The target is a Pcc1-like subunit of the KEOPS complex from Haloferacales, or possibly one domain of it. The binding site lies where a helical stretch meets neighbouring strands, and the binder is a helical minibinder of 93 residues.

Target sequence: MAVHPCHRATDVALRLAVPRDAAGDLHAGIRATIAGRDGVDVETVDVVALRPRLNDLTVTVDASIRLAPGVEVDDLSETVGIHEARPR

Starting binder: PSRRDLAQEAGRGLHRVLSQFPLSEEHRQRVASVAEVFAAALEGGQLQAAFVAARTAVDDLGEELPEVARARGALLAAAQRLIDTFAERVRQQ

The predicted pose of the binder on its target:
């Protein structure tokens, strides 16, 4: 993915859910969840914690992302599958 | 043995390692779930994800069970050995 000159780089801590069967391709599941929102590009992902739940996997990640103008970190928690997002 | 078989063997190994402690029914269910995720991650070549799943379970159990917290280093070393054994056996095929 090409870098958007207008997007700003931000480091975030995210808690998110991925399908239970994504454990074998976890980075793809994480990127798909984060990139489900317009205006967010994922640069790097570091998986910090991984907890099986009844219906999914809860994943805690430290990520480097790029945000379009007008997109804030708090907005990320409104994305399907992202339960918590905060600056780190 | 298939890659899946080797991953399942490693998952059973993790289950045995964590089951050495006096676990409640809830903890036993958690351990079974973690062992399944560990195996699935290994089968998919996600060795780091497998380790993180094991570490998360050890740390969560250790918050509730002091004997698990005391054994943390040994438990993580055991998880890493299961991963290394899996990776070695896959290479030999």
């Amino acid at each position: 993915m090409a870098v958007h000159p207008c997007h700003r780089a931000t480091d975030v801590a995210l808690r998110l859910a991925v399908p239970r069967d994504a454990a074998g391709d976890l980075h793809a599941g994480i990127r798909a969840t984060i990139a489900g929102r317009d205006g967010v590009d994922v640069e790097t992902v570091d998986v910090v914690a991984l907890r099986p739940r009844l219906n999914d996997l809860t994943v805690t990640v430290d990520a480097s992302i790029r945000l379009a103008p007008g997109v804030e970190v708090d907005d990320l928690s409104e994305t399907v599958g992202i339960h918590e997002a905060r600056p780190r | 043995p298939s890659r899946r078989d080797l991953a399942q063997e490693a998952g059973r190994g993790l289950h045995r390692v964590l089951s050495q402690f006096p676990l409640s029914e809830e903890h036993r269910q958690r351990v079974a779930s973690v062992a399944e995720v560990f195996a699935a991650a290994l089968e998919g070549g996600q060795l780091q994800a497998a380790f993180v799943a094991a570490r998360t379970a050890v740390d969560d159990l250790g918050e509730e069970l002091p004997e698990v917290a005391r054994a943390r280093g040994a438990l993580l070393a055991a998880a890493q050995r299961l991963i290394d054994t899996f990776a070695e056996r896959v290479r030999q095929q």

The site includes the target's R20, A23, G24, L26 and H27 on the helical side, and V47 through P52, with L57, on the strands. All structures and changes in binding described here are computed, not measured in a laboratory. Each trial edits the best design so far, called the reference, and is compared with it.

## Trial 1

What happens when V34L, E36S and D60Q are made together? In binder helix 2, V34 rests on the target's P52 and E36 grazes its R20. In helix 3, D60 forms a salt bridge with the target's R51.

Result: The combination is predicted to be severely damaging, and the binder cannot be placed reliably. Glutamine lacks the charge for a salt bridge and leucine might crowd the proline, but no edit can be singled out.

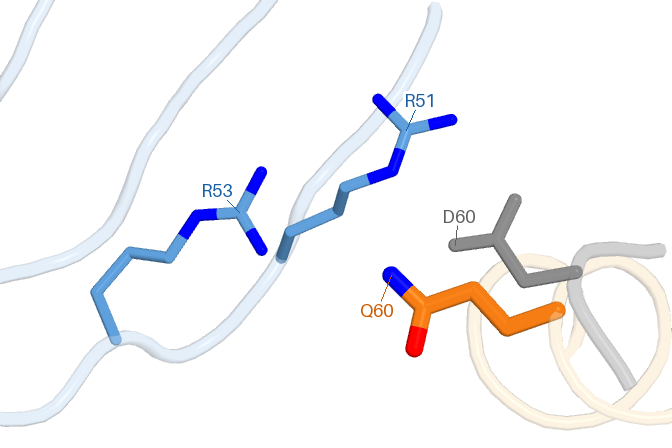
D60Q is overlaid on the earlier pose near the target's R51 and R53, with the old side chain gray, the new one orange and target residues blue. Only one of the repeated predictions is pictured each time, with dashes for its possible hydrogen bonds; the text follows the consensus of the predictions, so the two can differ.

## Trial 2

Binder R30, in helix 2, makes no lasting contact with the target. What does R30Y do?

Result: The edit is predicted to be tolerated, with little change, and the reference stays. Y30 lies against the target's P52. Aromatic rings often pair well with proline, but this contact alone brings no clear gain.

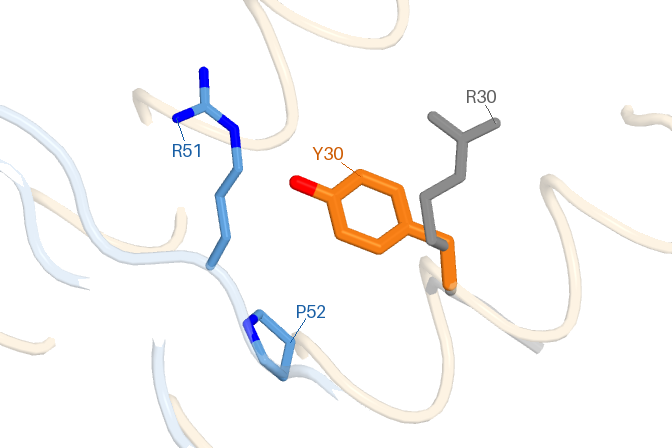
R30Y is shown with the target's R51 and P52.

## Trial 3

How does R30Y fare alongside E26R and Q46D? Binder E26 and R30 have no stable target contacts, while Q46, in a loop, lies against the target's G24 and D25.

Result: This set is predicted to be advantageous, and all three edits enter the reference. Y30 again meets the target's P52, R26 finds no steady partner, and binder D46 only brushes the target's L26 and H27. Since R30Y alone changed little, the gain probably needs at least one of its companions, though the contacts do not show why.

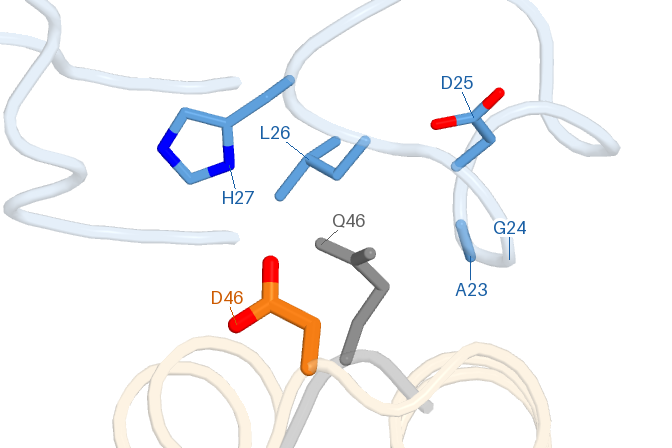
Q46D is shown beside the target's A23 through H27.

## Trial 4

Binder T56, in helix 3, hydrogen-bonds to the backbone of the target's L50 and sits against L50 and R51. What follows from T56W?

Result: Heavy damage is predicted, with no dependable pose. Threonine offers a hydroxyl on a short side chain, well suited to a close approach to a strand. Tryptophan probably both loses that bond and forces the surfaces apart.

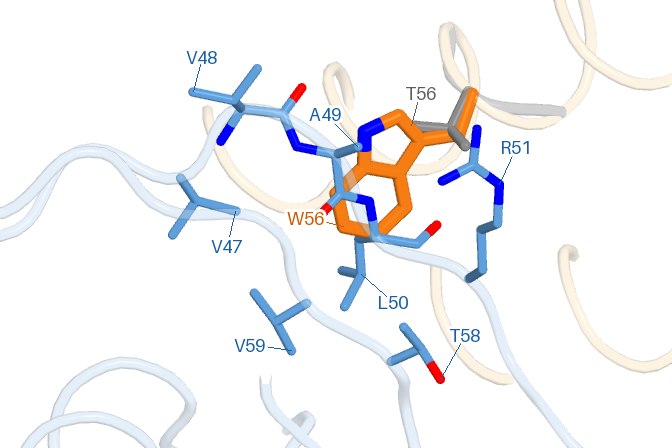
T56W is overlaid on the earlier pose near the target's V47 through R51, T58 and V59.

## Trial 5

What do A53I, T56E and D60K do to helix 3? Binder A53 touches the target's L50, T56 bonds to that residue's backbone, and D60 pairs with the target's R51.

Result: Together they are predicted to be severely damaging, and the model finds no convincing placement. Isoleucine adds bulk, glutamate removes the hydroxyl, and lysine brings a positive charge toward an arginine. Any of these could contribute.

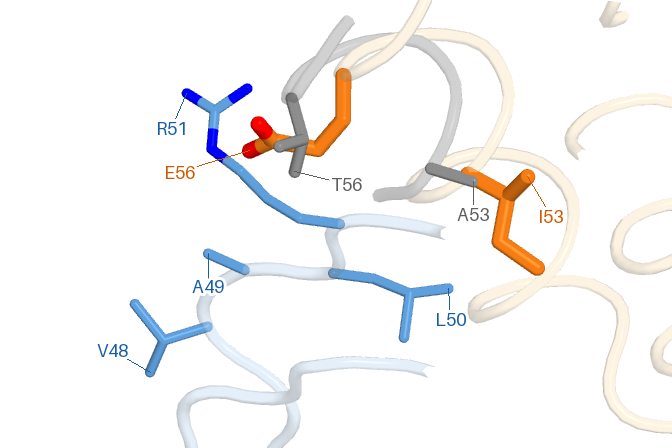
T56E and A53I are shown with the target's V48 through R51.

## Trial 6

In the reference, binder E36 forms a salt bridge with the target's R20, A40 contacts its A23, and Q48 grazes the target's D46. What is the net effect of E36S, A40R and Q48R?

Result: The prediction is that they are tolerated, without enough change to replace the reference. S36 loses the bridge. R40 lies against the target's D21 and A23 and hydrogen-bonds to the D21 backbone. R48 pairs with the target's D46 and bonds to its V47 backbone. These gains may offset the loss, or none of these contacts may matter much.

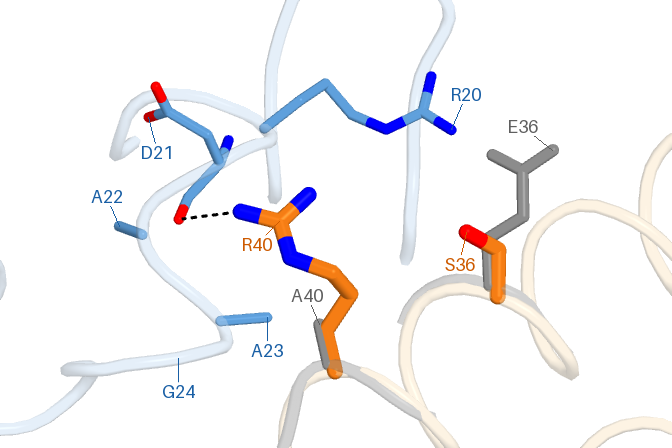
A40R and E36S are shown with the target's R20 through G24.

## Trial 7

Binder A41, in helix 2, makes only light contact with the target's A23. How does A41R fare?

Result: Arginine here is predicted to be highly damaging, leaving the pose uncertain. The nearby target side chains, A23, L26, L50 and L57, are nonpolar, so a long charged residue would probably be buried without a partner.

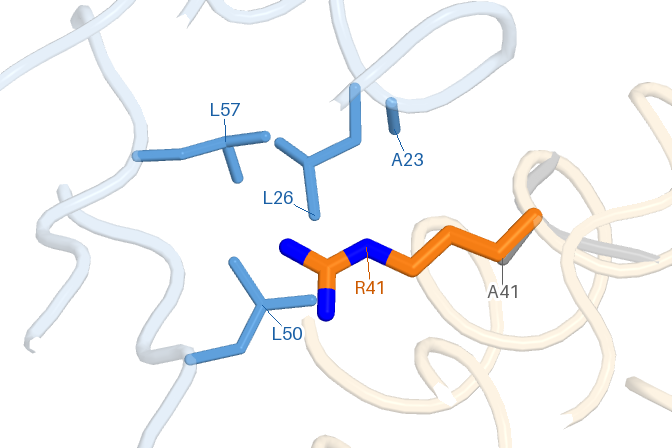
A41R is overlaid on the earlier pose near the target's A23, L26, L50 and L57.

## Trial 8

What comes of combining Y30S, A40G and D60E? These binder positions contact the target's P52, A23 and R51, respectively.

Result: The predicted effect is strongly damaging. S30 loses the proline, and G40 only skims the target's A23 and G24, while E60 still forms a salt bridge with R51. Keeping that charge pair is therefore not enough. Lost packing, glycine's tendency to weaken helices and glutamate's extra length are all possible causes.

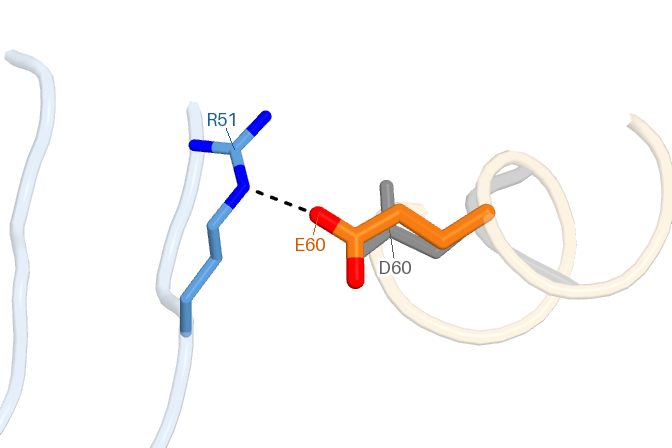
D60E is shown with the target's R51.

## Trial 9

Binder A40 sits on the target's A23, V52 in helix 3 on its A49, and D60 bridges to its R51. What happens with A40L, V52T and D60G?

Result: These edits are predicted to be very damaging. L40 keeps the A23 contact and T52 touches the target's V47 and A49, but G60 has no partner, and binder Y30 leaves the target's P52. The missing salt bridge is a plausible cause, although this trial does not isolate it.

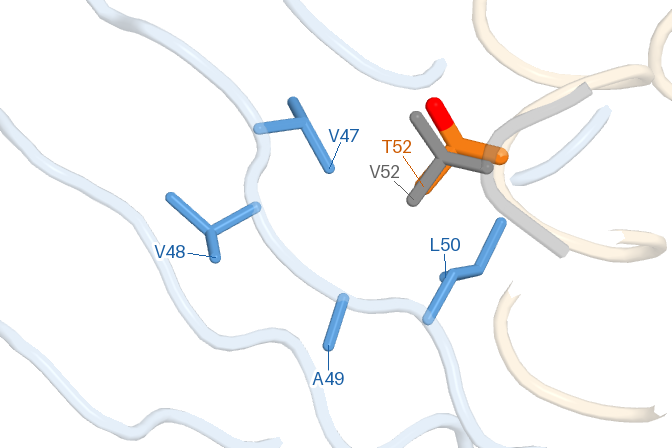
V52T is shown with the target's V47 through L50.

## Trial 10

What does A41L do in place of the alanine that lightly touches the target's A23?

Result: Leucine is predicted to be advantageous and is carried into the reference. L41 nestles against the target's A23, L26 and L50. Binder V52 gains contact with the target's V47, while binder V37 loses contact with L50. Leucine seems to fill a hydrophobic hollow between the target's helix and strand, which alanine is too short to reach and arginine too polar to suit.

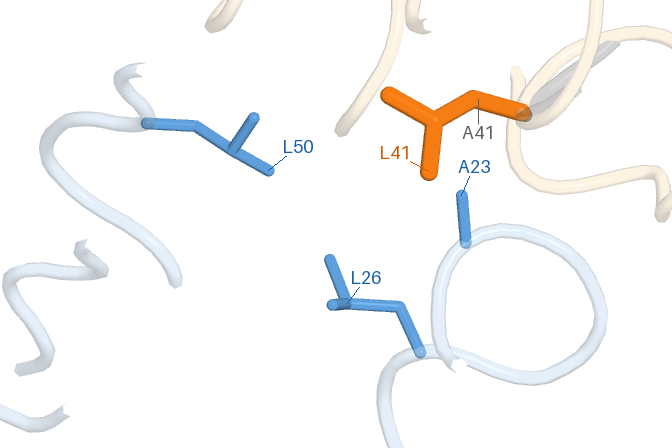
A41L is shown with the target's A23, L26 and L50.

## Trial 11

Binder L41 now contacts the target's A23, L26 and L50. How does L41M compare?

Result: Methionine is predicted to be damaging, so leucine stays. M41 retains A23 and L50 but misses L26, and binder V52 shifts from the target's V47 to L50. Being hydrophobic is apparently not sufficient, and a flexible, unbranched chain may fit the hollow less snugly.

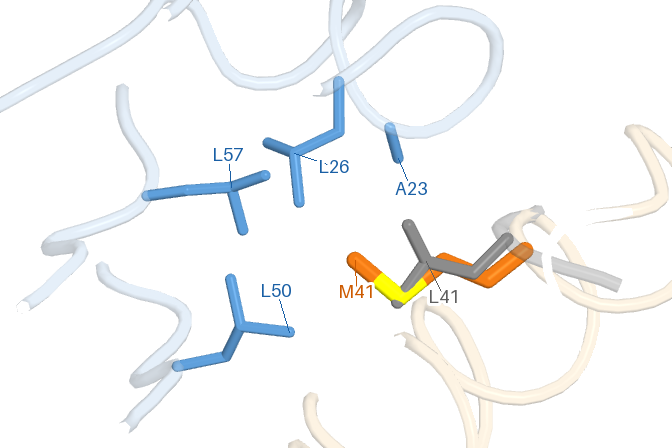
L41M is shown with the target's A23, L26, L50 and L57.

## Trial 12

What follows from E36M, Q48A and A49K? In this reference, binder E36 brushes the target's R20, Q48 has no lasting contact, and binder A49 grazes the target's L26.

Result: A severely damaging effect is predicted, with no trustworthy pose. Positions 36 and 48 accepted other changes in trial 6, which casts suspicion on the lysine, a long charged residue near the target's L26. That remains an inference, since A49K is not tested alone.

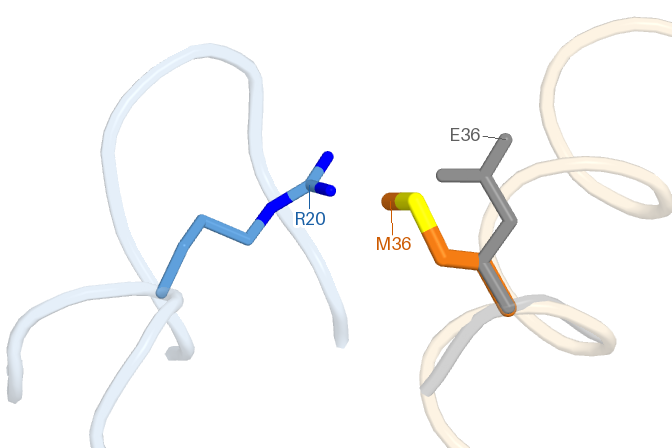
E36M is overlaid on the earlier pose near the target's R20.

## Trial 13

Binder R55, in helix 3, hydrogen-bonds to the backbone of the target's V48, while E36 just reaches its R20 and Q48 has no steady partner. What do E36K, Q48L and R55Q do together?

Result: The trio is predicted to be highly damaging, and no reliable complex emerges. Glutamine may be too short to keep the backbone bond, and lysine may repel the target's R20. Their effects cannot be separated from each other or from Q48L.

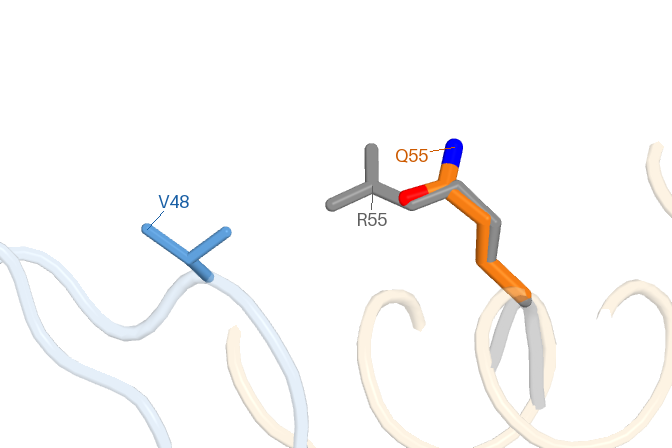
R55Q is overlaid on the earlier pose near the target's V48.

## Trial 14

Leucine at binder position 41 meets the target's A23, L26 and L50. What changes with its isomer, in L41I?

Result: Isoleucine is predicted to be tolerated, about level with leucine, which remains in the reference. Like methionine, I41 touches A23 and L50 but not L26, so losing L26 cannot alone explain trial 11. A compact, branched hydrophobic shape may be what counts.

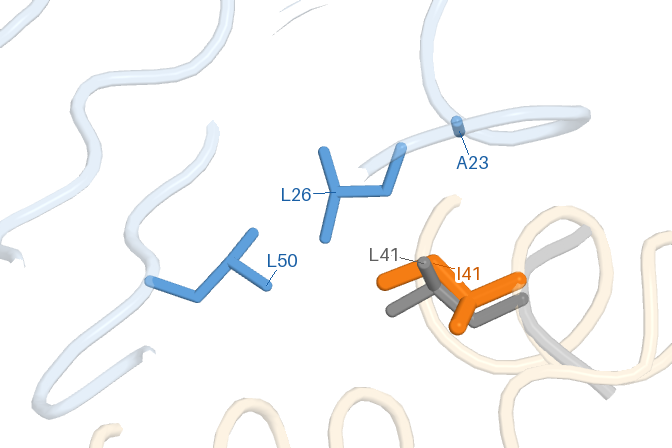
L41I is shown with the target's A23, L26 and L50.

## Trial 15

Binder S33, in helix 2, rests against the target's P52. What is the effect of S33D?

Result: The swap is predicted to be tolerated and essentially neutral, and it is not kept. D33 preserves the proline contact and adds a salt bridge with the target's R20. A charge pair at an exposed edge may gain little because water competes for both partners.

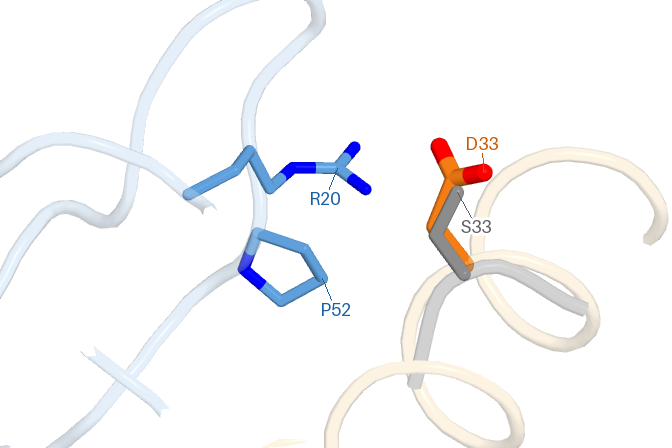
S33D is shown with the target's R20 and P52.

## Trial 16

How do V34F, D46F and D60G fare? Binder V34 lies on the target's P52, binder D46 skims its L26 and H27, and D60 pairs with its R51.

Result: The set is predicted to be severely damaging, with no credible pose. Either phenylalanine could crowd the interface, and glycine removes the salt bridge. The blame cannot be divided among them.

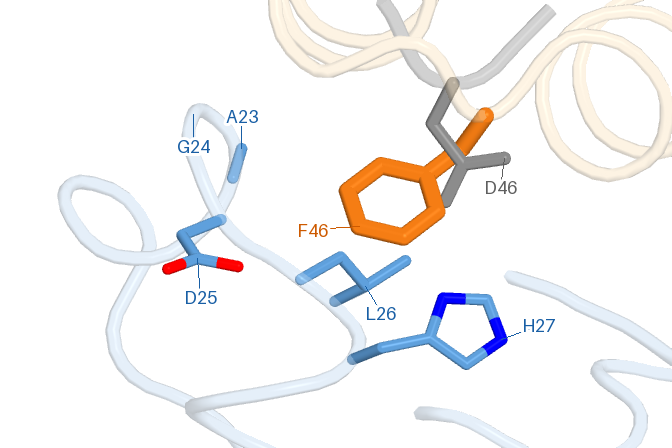
Binder edit D46F is shown with the target's A23 through H27.

## Trial 17

Binder D60 forms its salt bridge with the target's R51. What does D60S do with no other edit?

Result: Serine is predicted to be damaging. S60 hardly reaches R51, and binder L41 loses contact with the target's L50. This isolated change suggests that the aspartate helps hold the wider interface in place. It also fits the poor predictions for every combination that replaced D60.

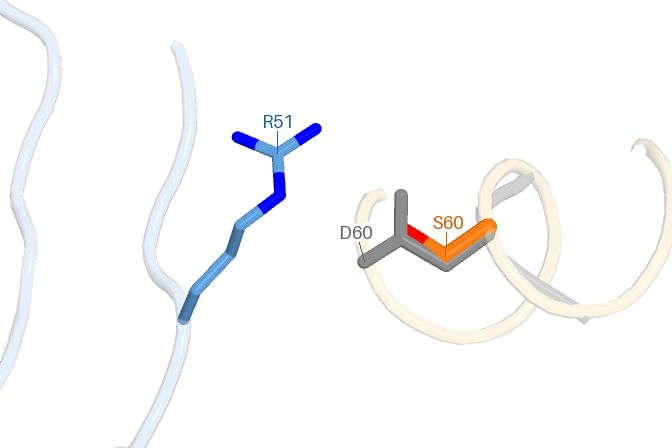
D60S is shown with the target's R51.

## Trial 18

Binder A53 sits against the target's L50. What happens with A53F?

Result: The edit is predicted to be strongly damaging. F53 touches the target's L50, R51 and P52, but binder V34 and V37 both lose P52, and binder V52 loses the target's V47. The ring probably acts as a wedge, making its own contacts at its neighbours' expense.

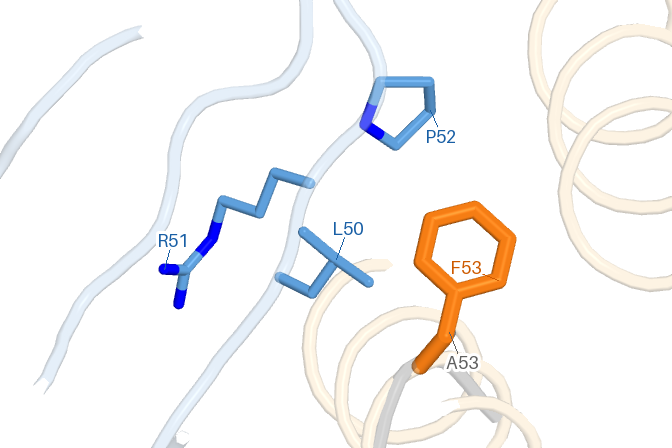
A53F is shown with the target's L50, R51 and P52.

## Trial 19

Binder A77, in helix 4, has no stable contact with the target. What does A77E change?

Result: Glutamate is predicted to be tolerated, making no real difference, and the reference stands. E77 also has no target partner, so its distance from the interface probably explains the outcome.

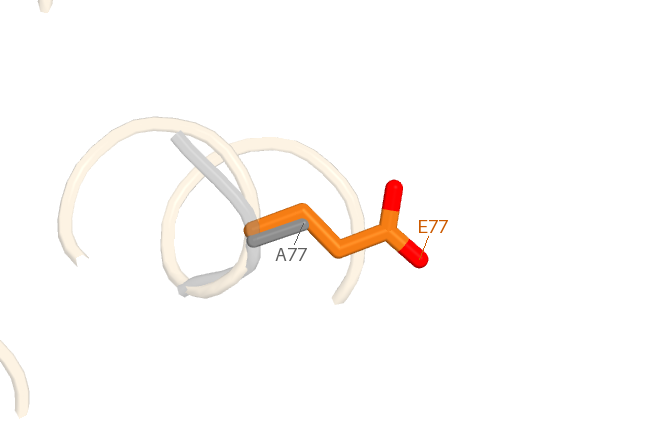
A77E is shown with no target residue close enough to draw.

## What the target wants

The best design is the reference from trial 10, carrying E26R, R30Y, A41L and Q46D. It is predicted to be a large improvement on the start, with a confidently modelled interface.

Final binder: PSRRDLAQEAGRGLHRVLSQFPLSERHRQYVASVAEVFAALLEGGDLQAAFVAARTAVDDLGEELPEVARARGALLAAAQRLIDTFAERVRQQ

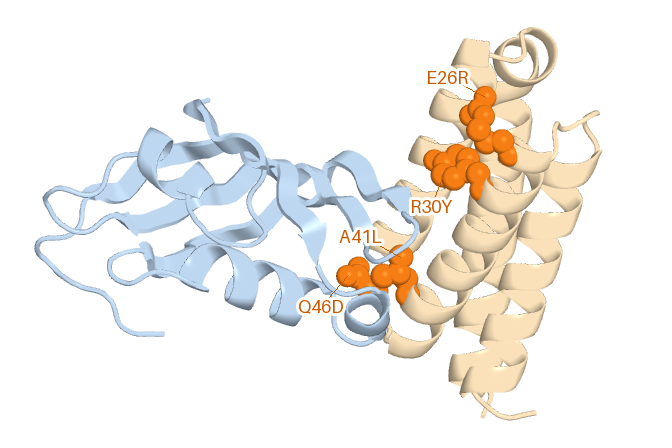
The final complex is shown with the target pale blue, the binder pale orange and side chains that differ from the start as orange spheres.

On binder helix 2, the predictions favor a branched hydrophobic residue at position 41, leucine or isoleucine, facing the target's A23 and L50. Methionine does less well there, and arginine does far worse. Binder Y30, S33, V34 and V37 surround the target's P52, with V37 also reaching L57. The tyrosine's predicted benefit appears only together with E26R and Q46D.

On helix 3, the predictions favor a close fit to the target's strand. Binder V52 covers the target's V47 and A49, and a small A53 sits against L50. R55 and T56 hydrogen-bond to the backbone of the target's V48 and L50, and D60 pairs with its R51. Single edits support keeping A53, T56 and D60, while the evidence for V52 and R55 comes only from combinations.

The changes to avoid are bulky rings at binder positions 53 and 56, a long charged side chain at 41, and loss of the aspartate at 60. Extra salt bridges at the edge bring no clear predicted gain, and added contacts are poor value when they displace the packing already there.